The binder described here covered a mostly helical patch on the bacterial ribonuclease VapC, where tryptophans and leucines lie among acidic side chains and short loops. Every structure and binding outcome that follows was computed, not measured.

Target sequence: MTVLADTSVWIDHWQRGNPRLAQLLEGSAVVIHPFVLGEIALGHVTARAEVLADLATLESPRVAEHDEVLALIERRRLWGRGIGWVDAHLLASALLDRIRLWTLDARLARVARELGAAA

Starting binder, an 88-residue minibinder: NSESTIKANFLLDRLLILLQQARKEAGKDEEKFEKLSEKIYEALKEFREIIENGDFDEEQYEFLFSSYERAKKFFEELLEEVKEARKR

Computed backbone of the complex, before any changes:
């Protein structure tokens, strides 16, 4: 099962260790969304150049078009749920590629479960 | 502590990602595979050193060391597969 791990999963892993993420990496089952890579690039990351270069070699899902994400928000009533624009993009990409979104944010995780896209 | 944990997890990720790349290049691009192998060898050394010298609790140590052992075994098996393929 291929998993799209969001920024919260990566940060937690670096700070505390995450055996599930490590196991998925061992099995080549982790993809990285370009917008997640962008959020990591804006953050404070030890050994920044090396981390970004490593992550950039992972496979990426399709990025939904702007209007596709807007349509998803309207169709599935995602507004007012406490999720952001990047979160909506991650959900859209997970649905397009039929992969599972993994997040430590409870609100995004709930939405992902409702859409059948939760890891 | 937190600095050792962060460094160890970065090195673990780097190691696993490099192994994924090496698996893709094995038997295809010998020059890329050799460069990746050198990086993997260095990452294994650094990872082992962090594990041995870091201040980890028992649970963290067991996780990191078992991950090191699996990665090392996978790398050794990959090298052997490439050696056998070259004998053809």
């Amino acid at each position: 099962m291929t998993v799209l791990a969001d920024t919260s999963v990566w940060i937690d892993h670096w700070q505390r260790g995450n055996p599930r993420l490590a196991q998925l990496l061992e099995g080549s089952a982790v993809v990285i969304h370009p917008f997640v890579l962008g959020e990591i690039a804006l953050g404070h990351v030890t050994a920044r150049a090396e981390v970004l270069a490593d992550l950039a070699t992972l496979e990426s899902p399709r990025v939904a078009e702007h209007d596709e994400v807007l349509a998803l928000i309207e169709r599935r009533r995602l507004w007012g749920r406490g999720i952001g624009w990047v979160d909506a993009h991650l959900l859209a990409s997970a649905l397009l590629d039929r992969i599972r979104l993994w997040t430590l944010d409870a609100r995004l995780a709930r939405v992902a479960r409702e859409l059948g896209a939760a890891a | 502590n937190s600095e050792s944990t962060i460094k160890a997890n970065f090195l673990l990720d780097r190691l696993l990602i490099l192994l994924q790349q090496a698996r893709k290049e094995a038997g295809k691009d010998e020059e890329k595979f050799e460069k990746l192998s050198e990086k993997i060898y260095e990452a294994l050394k650094e990872f082992r050193e962090i594990i041995e010298n870091g201040d980890f609790d028992e649970e963290q140590y067991e996780f990191l060391f078992s991950s090191y052992e699996r990665a090392k075994k996978f790398f050794e098996e990959l090298l052997e597969e490439v050696k056998e393929a070259r004998k053809r």

The binder's first helix made most of the contacts, with help from its third. Each variant was built on the baseline, the best design up to that point.

## N9L/D13E/L16R

In the first helix, N9 and D13 engaged target H13 and W14, partly through hydrogen bonds, while L16 lay against target A22, L25 and E26. N9L/D13E/L16R seemed to hurt predicted binding badly. No reliable bound structure emerged, so the cause is uncertain, though arginine may have suited leucine's partly nonpolar site poorly.

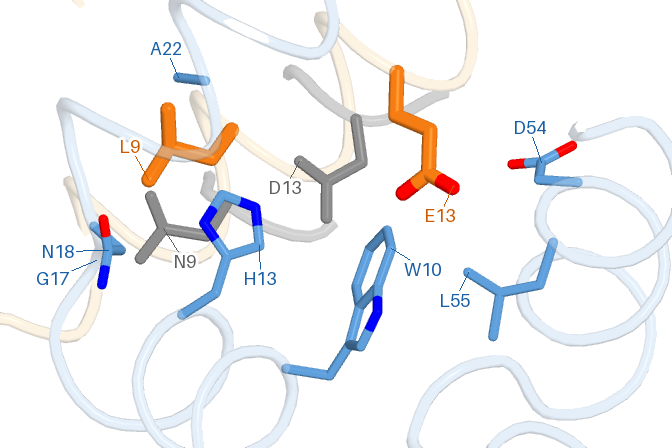
N9L and D13E near target H13, G17 and N18, with old side chains gray, new ones orange and target residues blue. Only one of the repeated predictions is pictured each time, with dashes for its possible hydrogen bonds; the description keeps to bonds found in a majority of the models.

## Q20M/R23Y

Binder Q20 hydrogen-bonded to the backbone of target L25 and touched S28, while binder R23 grazed target E26 and S28. Modelled binding was greatly diminished by Q20M/R23Y. Methionine still touched target S28 but lost the hydrogen bond, and tyrosine found no lasting contact. This edge of the site may prefer polar side chains.

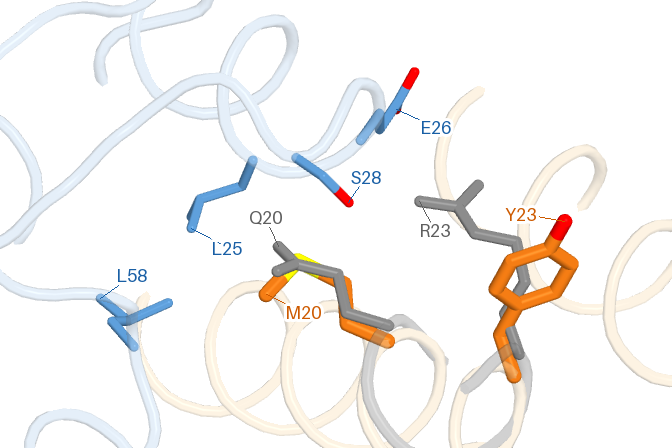
Q20M and R23Y beside target L25, E26 and S28.

## L16Q/I17V

Binder L16 rested on target A22, L25 and E26, and its neighbor I17 on target D54 and L58. For L16Q/I17V, predicted affinity fell far below the baseline. Glutamine reached only target E26 and valine only target D54, suggesting that lost nonpolar packing was costly.

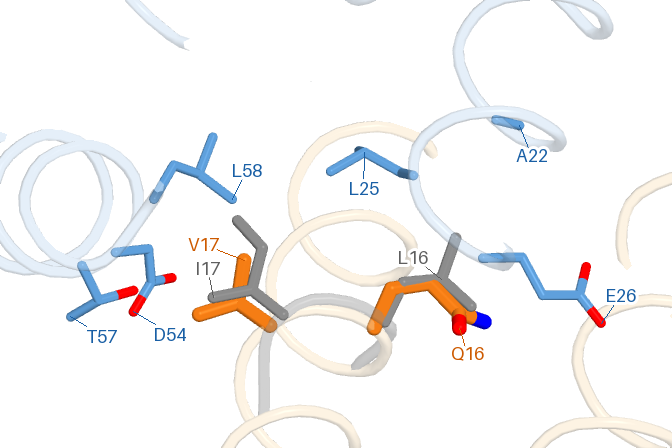
L16Q and I17V with target A22, L25, E26, D54 and L58.

## A8G/F10H/R14H

Binder A8 had no steady partner, F10 sat against target W14, T46 and V51, and binder R14 formed a salt bridge with target D54. Introduced together, A8G/F10H/R14H improved the computed affinity and became the baseline.

Binder H10 kept phenylalanine's partners, while H14 touched target E50 and D54 and hydrogen-bonded to the latter. Binder F63 also gained target G17 and N18. Histidine may fit the acidic pair well, but no substitution can be credited separately.

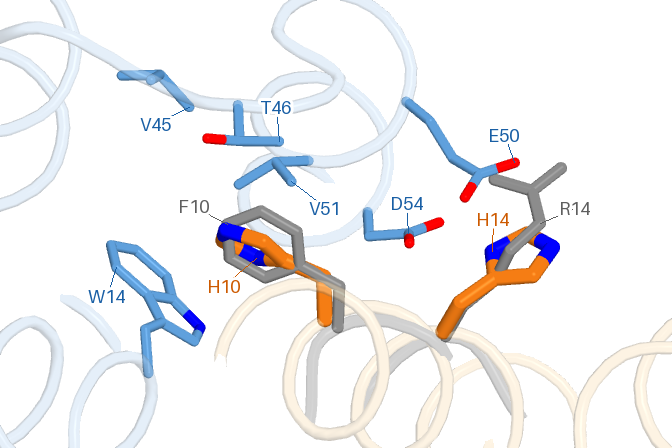
F10H and R14H among target W14, T46, E50, V51 and D54.

## I6V/Q20M/R23F

In this baseline, I6 touched target T46, while binder Q20 contacted target S28 and binder R23 hydrogen-bonded to it. With I6V/Q20M/R23F, the predicted interaction was severely undermined. Valine kept its partner, but methionine shifted to target E26, phenylalanine made no steady contact, and binder K24 lost its salt bridge to target E59. Losing polar contacts was again a plausible cause.

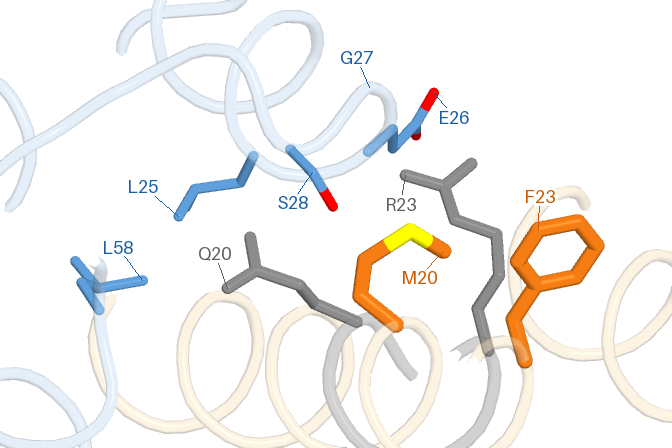
Q20M and R23F near target L25, E26 and S28.

## I17M/F63T

Binder I17 met target D54 and L58, and F63, on the binder's third helix, covered target G17, N18, P19 and A22. I17M/F63T appeared to do great harm to modelled binding. Methionine added target W10 and L55, but threonine held no contact. Losing the aromatic ring probably outweighed any extra packing.

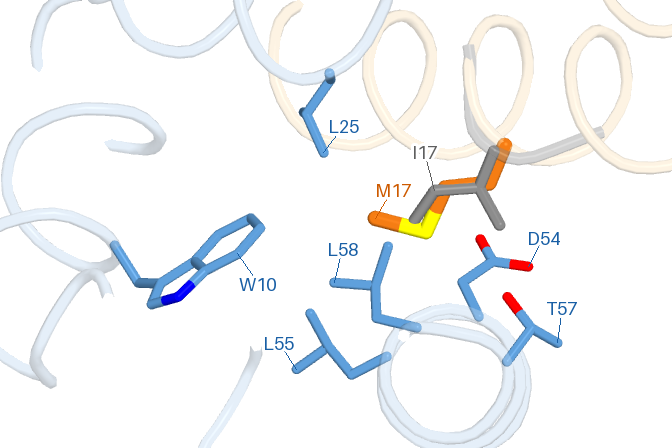
I17M among target W10, D54, L55 and L58.

## T5V/H10I

Binder T5 leaned on target R16, and binder H10 on target W14, T46 and V51. Predicted binding was essentially unaffected by T5V/H10I, and the baseline stayed. Both new side chains kept the same partners, which may explain the tie, although the salt bridge to target E59 disappeared.

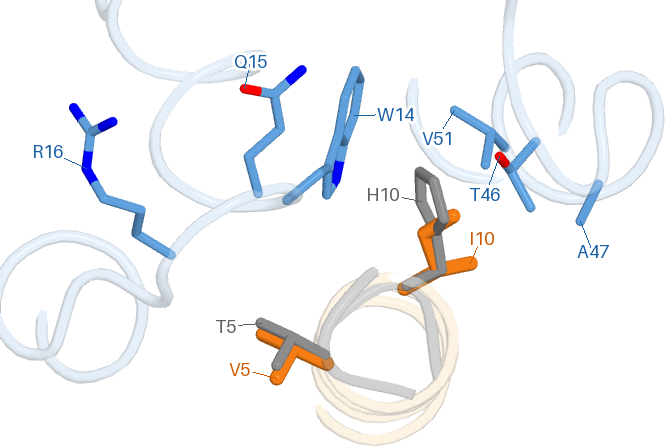
T5V and H10I with target W14, R16, T46 and V51.

## L16Y/Q20M

Binder L16 spanned target A22, L25 and E26, and binder Q20 touched target S28. For L16Y/Q20M, computed affinity dropped steeply. Both replacements contacted only target E26. Tyrosine was perhaps too bulky for leucine's place, though Q20M may have shared the blame.

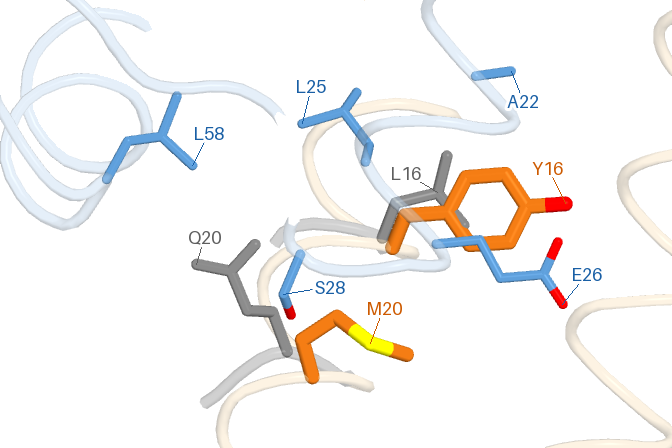
L16Y and Q20M beside target A22, L25, E26 and S28.

## I6E/N9D/F63L

Binder I6 touched target T46, binder N9 hydrogen-bonded to the backbone of target H13 and W14, and binder F63 covered the stretch around target P19. I6E/N9D/F63L left predicted affinity severely compromised. With no dependable model of the complex, contacts could not show whether the new negative charges or the missing ring mattered more.

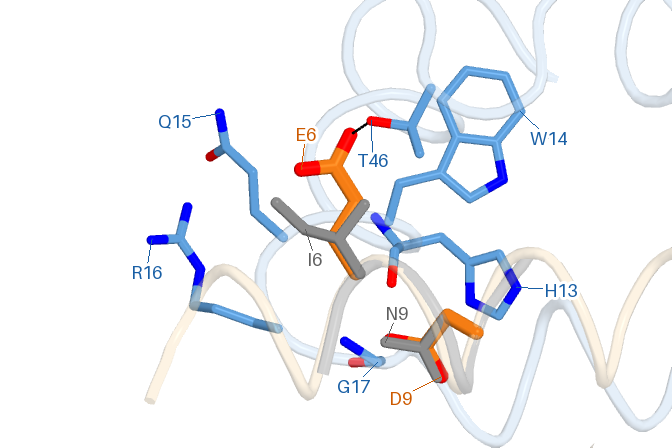
I6E and N9D near target H13, W14 and T46.

## L16I/F63I/R70K

Binder L16 and F63 both bordered target A22, and binder R70 formed a salt bridge with target E26. L16I/F63I/R70K greatly weakened the modelled interaction. Binder I16 and K70 kept their predecessors' partners, but I63 had no steady contact. As with threonine, a shorter, branched side chain apparently could not match phenylalanine's reach.

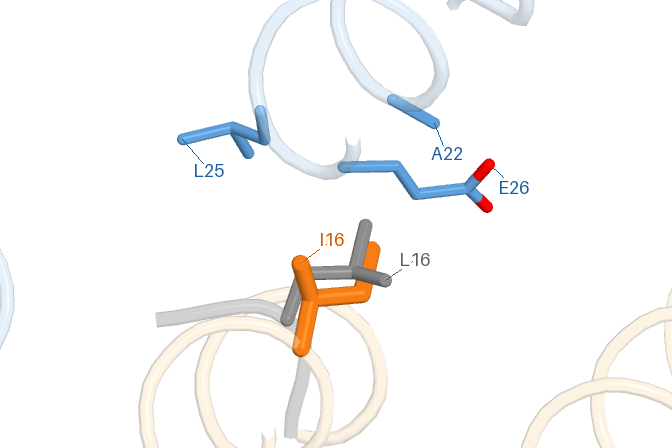
L16I with target A22, L25 and E26.

## T5N/H10F/Q60E

Binder T5 touched target R16, binder H10 met target W14, T46 and V51, and Q60, in the binder's third helix, skimmed target R16 and G17. T5N/H10F/Q60E seemed to hurt predicted binding.

Asparagine hydrogen-bonded to the backbone of target Q15, phenylalanine kept histidine's partners, and glutamate made no lasting contact. Binder N9 lost its hydrogen bond to the backbone of target W14, which may have contributed.

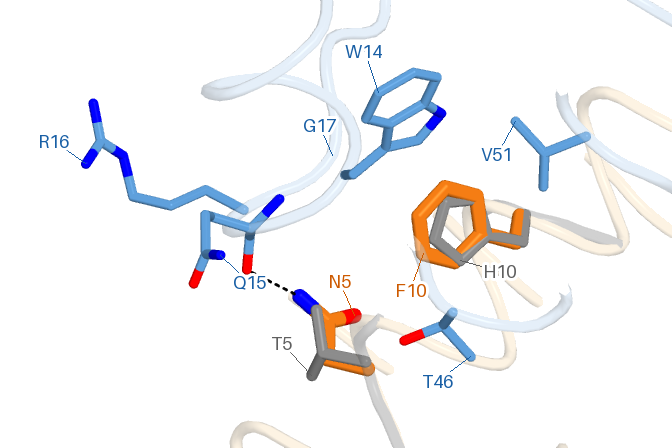
T5N and H10F near target W14, Q15, T46 and V51.

## H10I/F74Q

Binder H10 still lay against target W14, T46 and V51, while F74, in the binder's third helix, had no steady target partner. Computed binding was enhanced by H10I/F74Q, and both substitutions were carried forward.

Isoleucine kept the same partners, and glutamine brushed target E26. Binder R70 now also packed against that glutamate, and binder H14 gained a hydrogen bond to target E50. Since H10I had tied when paired with T5V, F74Q may have helped, but it was never tested alone.

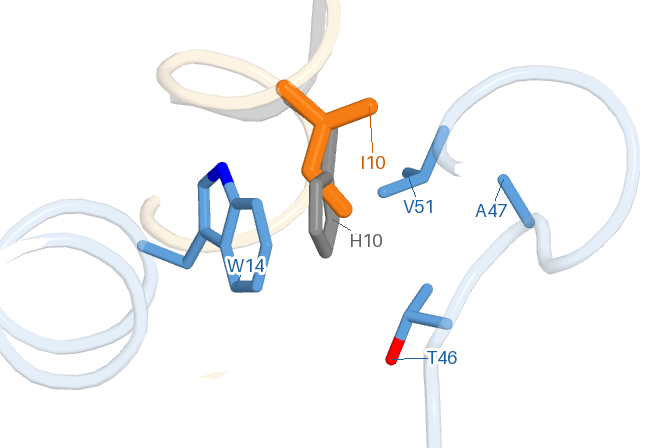
H10I among target W14, T46, A47 and V51.

## L11R/L12K

Binder L11 and L12 only grazed target E50 and A22, respectively. For L11R/L12K, expected affinity fell sharply. Arginine gained a salt bridge to target E50 and lysine stayed marginal, while binder N9, Q21 and F63 lost packing against target H13, T57 and N18, respectively. The leucines may have helped hold the binder's helices in position.

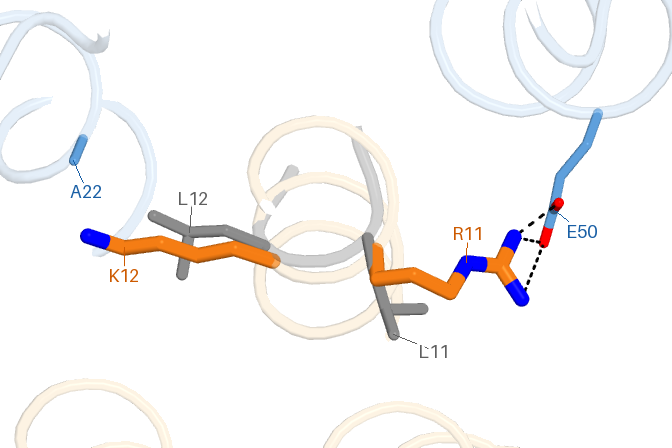
L11R and L12K with target A22 and E50.

## L11M/L12W/L16Y

The same peripheral leucines were changed along with binder L16, which covered target A22, L25 and E26. L11M/L12W/L16Y gave a much poorer predicted affinity. Tryptophan took over those partners, tyrosine again reached only target E26, and binder F63 lost target N18 and P19. The large rings probably crowded this region.

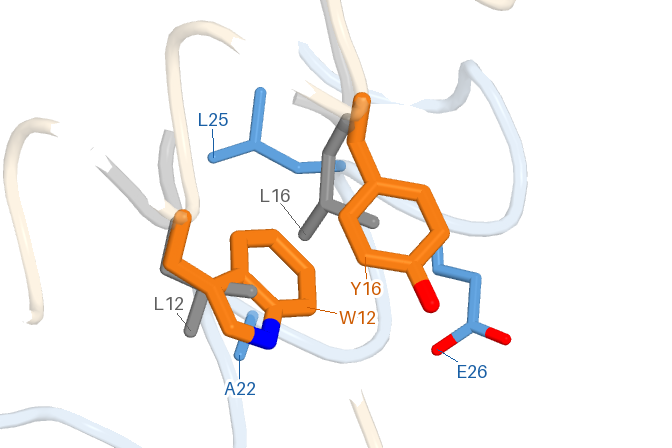
L12W and L16Y beside target A22, L25 and E26.

## D13M/R23K

Binder D13 hydrogen-bonded to target H13 and W14, while binder R23 had no steady contact in this baseline. D13M/R23K reinforced the modelled interaction and became the new baseline.

Methionine nestled against target W10, W14, V51 and L55, and lysine hydrogen-bonded to the backbone of target E26. Target H13 gained contacts with binder N9 and F63. A flexible, nonpolar side chain plausibly suited this hydrophobic pocket better than a charged aspartate, though either substitution could have contributed.

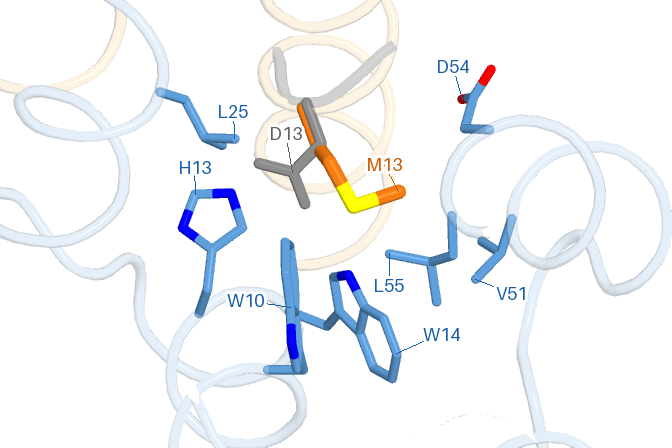
D13M among target W10, H13, W14, V51 and L55.

## Q20I/Y41R

Binder Q20 touched target S28, while Y41, in the binder's second helix, had no steady target contact. Q20I/Y41R appeared to weaken predicted binding. Isoleucine added target L25, and arginine stayed out of contact. Farther away, binder I6 and I10 lost target T46, and I10 also lost target V51, hinting that packing gained at one end of the helix loosened the other.

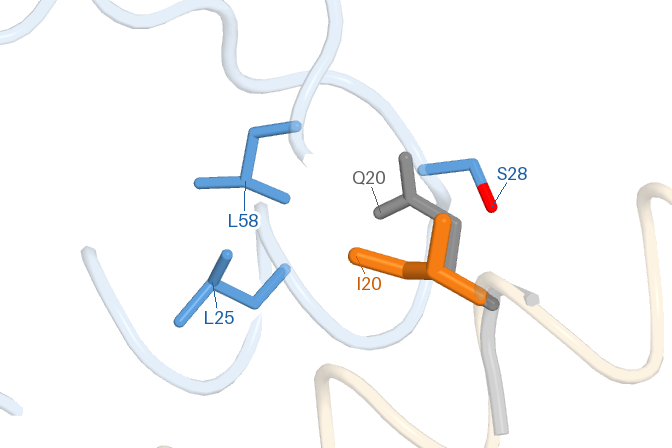
Q20I near target L25, S28 and L58.

## What the predictions favor

The best design was the D13M/R23K variant, which carried A8G/F10I/D13M/R14H/R23K/F74Q relative to the start and was predicted to bind far better.

Final sequence: NSESTIKGNILLMHLLILLQQAKKEAGKDEEKFEKLSEKIYEALKEFREIIENGDFDEEQYEFLFSSYERAKKQFEELLEEVKEARKR

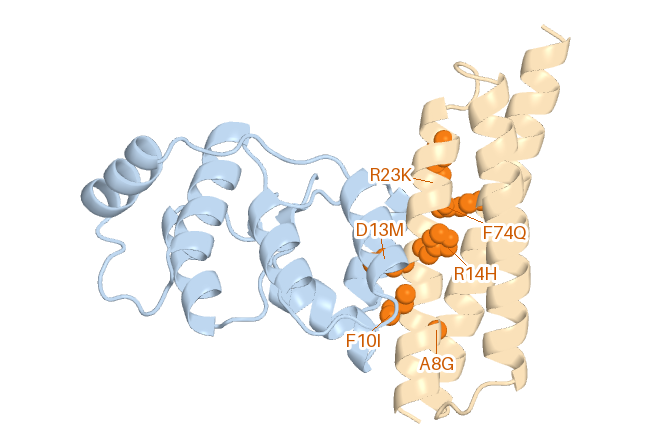
The final complex, with the target pale blue, the binder pale orange and side chains that differ from the start as orange spheres.

The predictions favor a first helix with a nonpolar center: I10 and M13 against the target's W14 and V51, L16 against target A22 and L25, and I17 against target L58. On the binder's third helix, they favor an aromatic F63 over target G17 to P19.

Around that center, they favor polar binder residues: N9 for the target backbone at H13 and W14, H14 for target E50 and D54, Q20 beside target S28, K23 and R70 for target E26, and K24 for target E59.

Binder position 10 accepted several side chains. The predictions argue against replacing binder N9 or L16, shrinking F63, making position 20 nonpolar or position 23 aromatic, and putting positive charges at 11 and 12. Because substitutions were always tested in groups, each of these preferences remains an inference.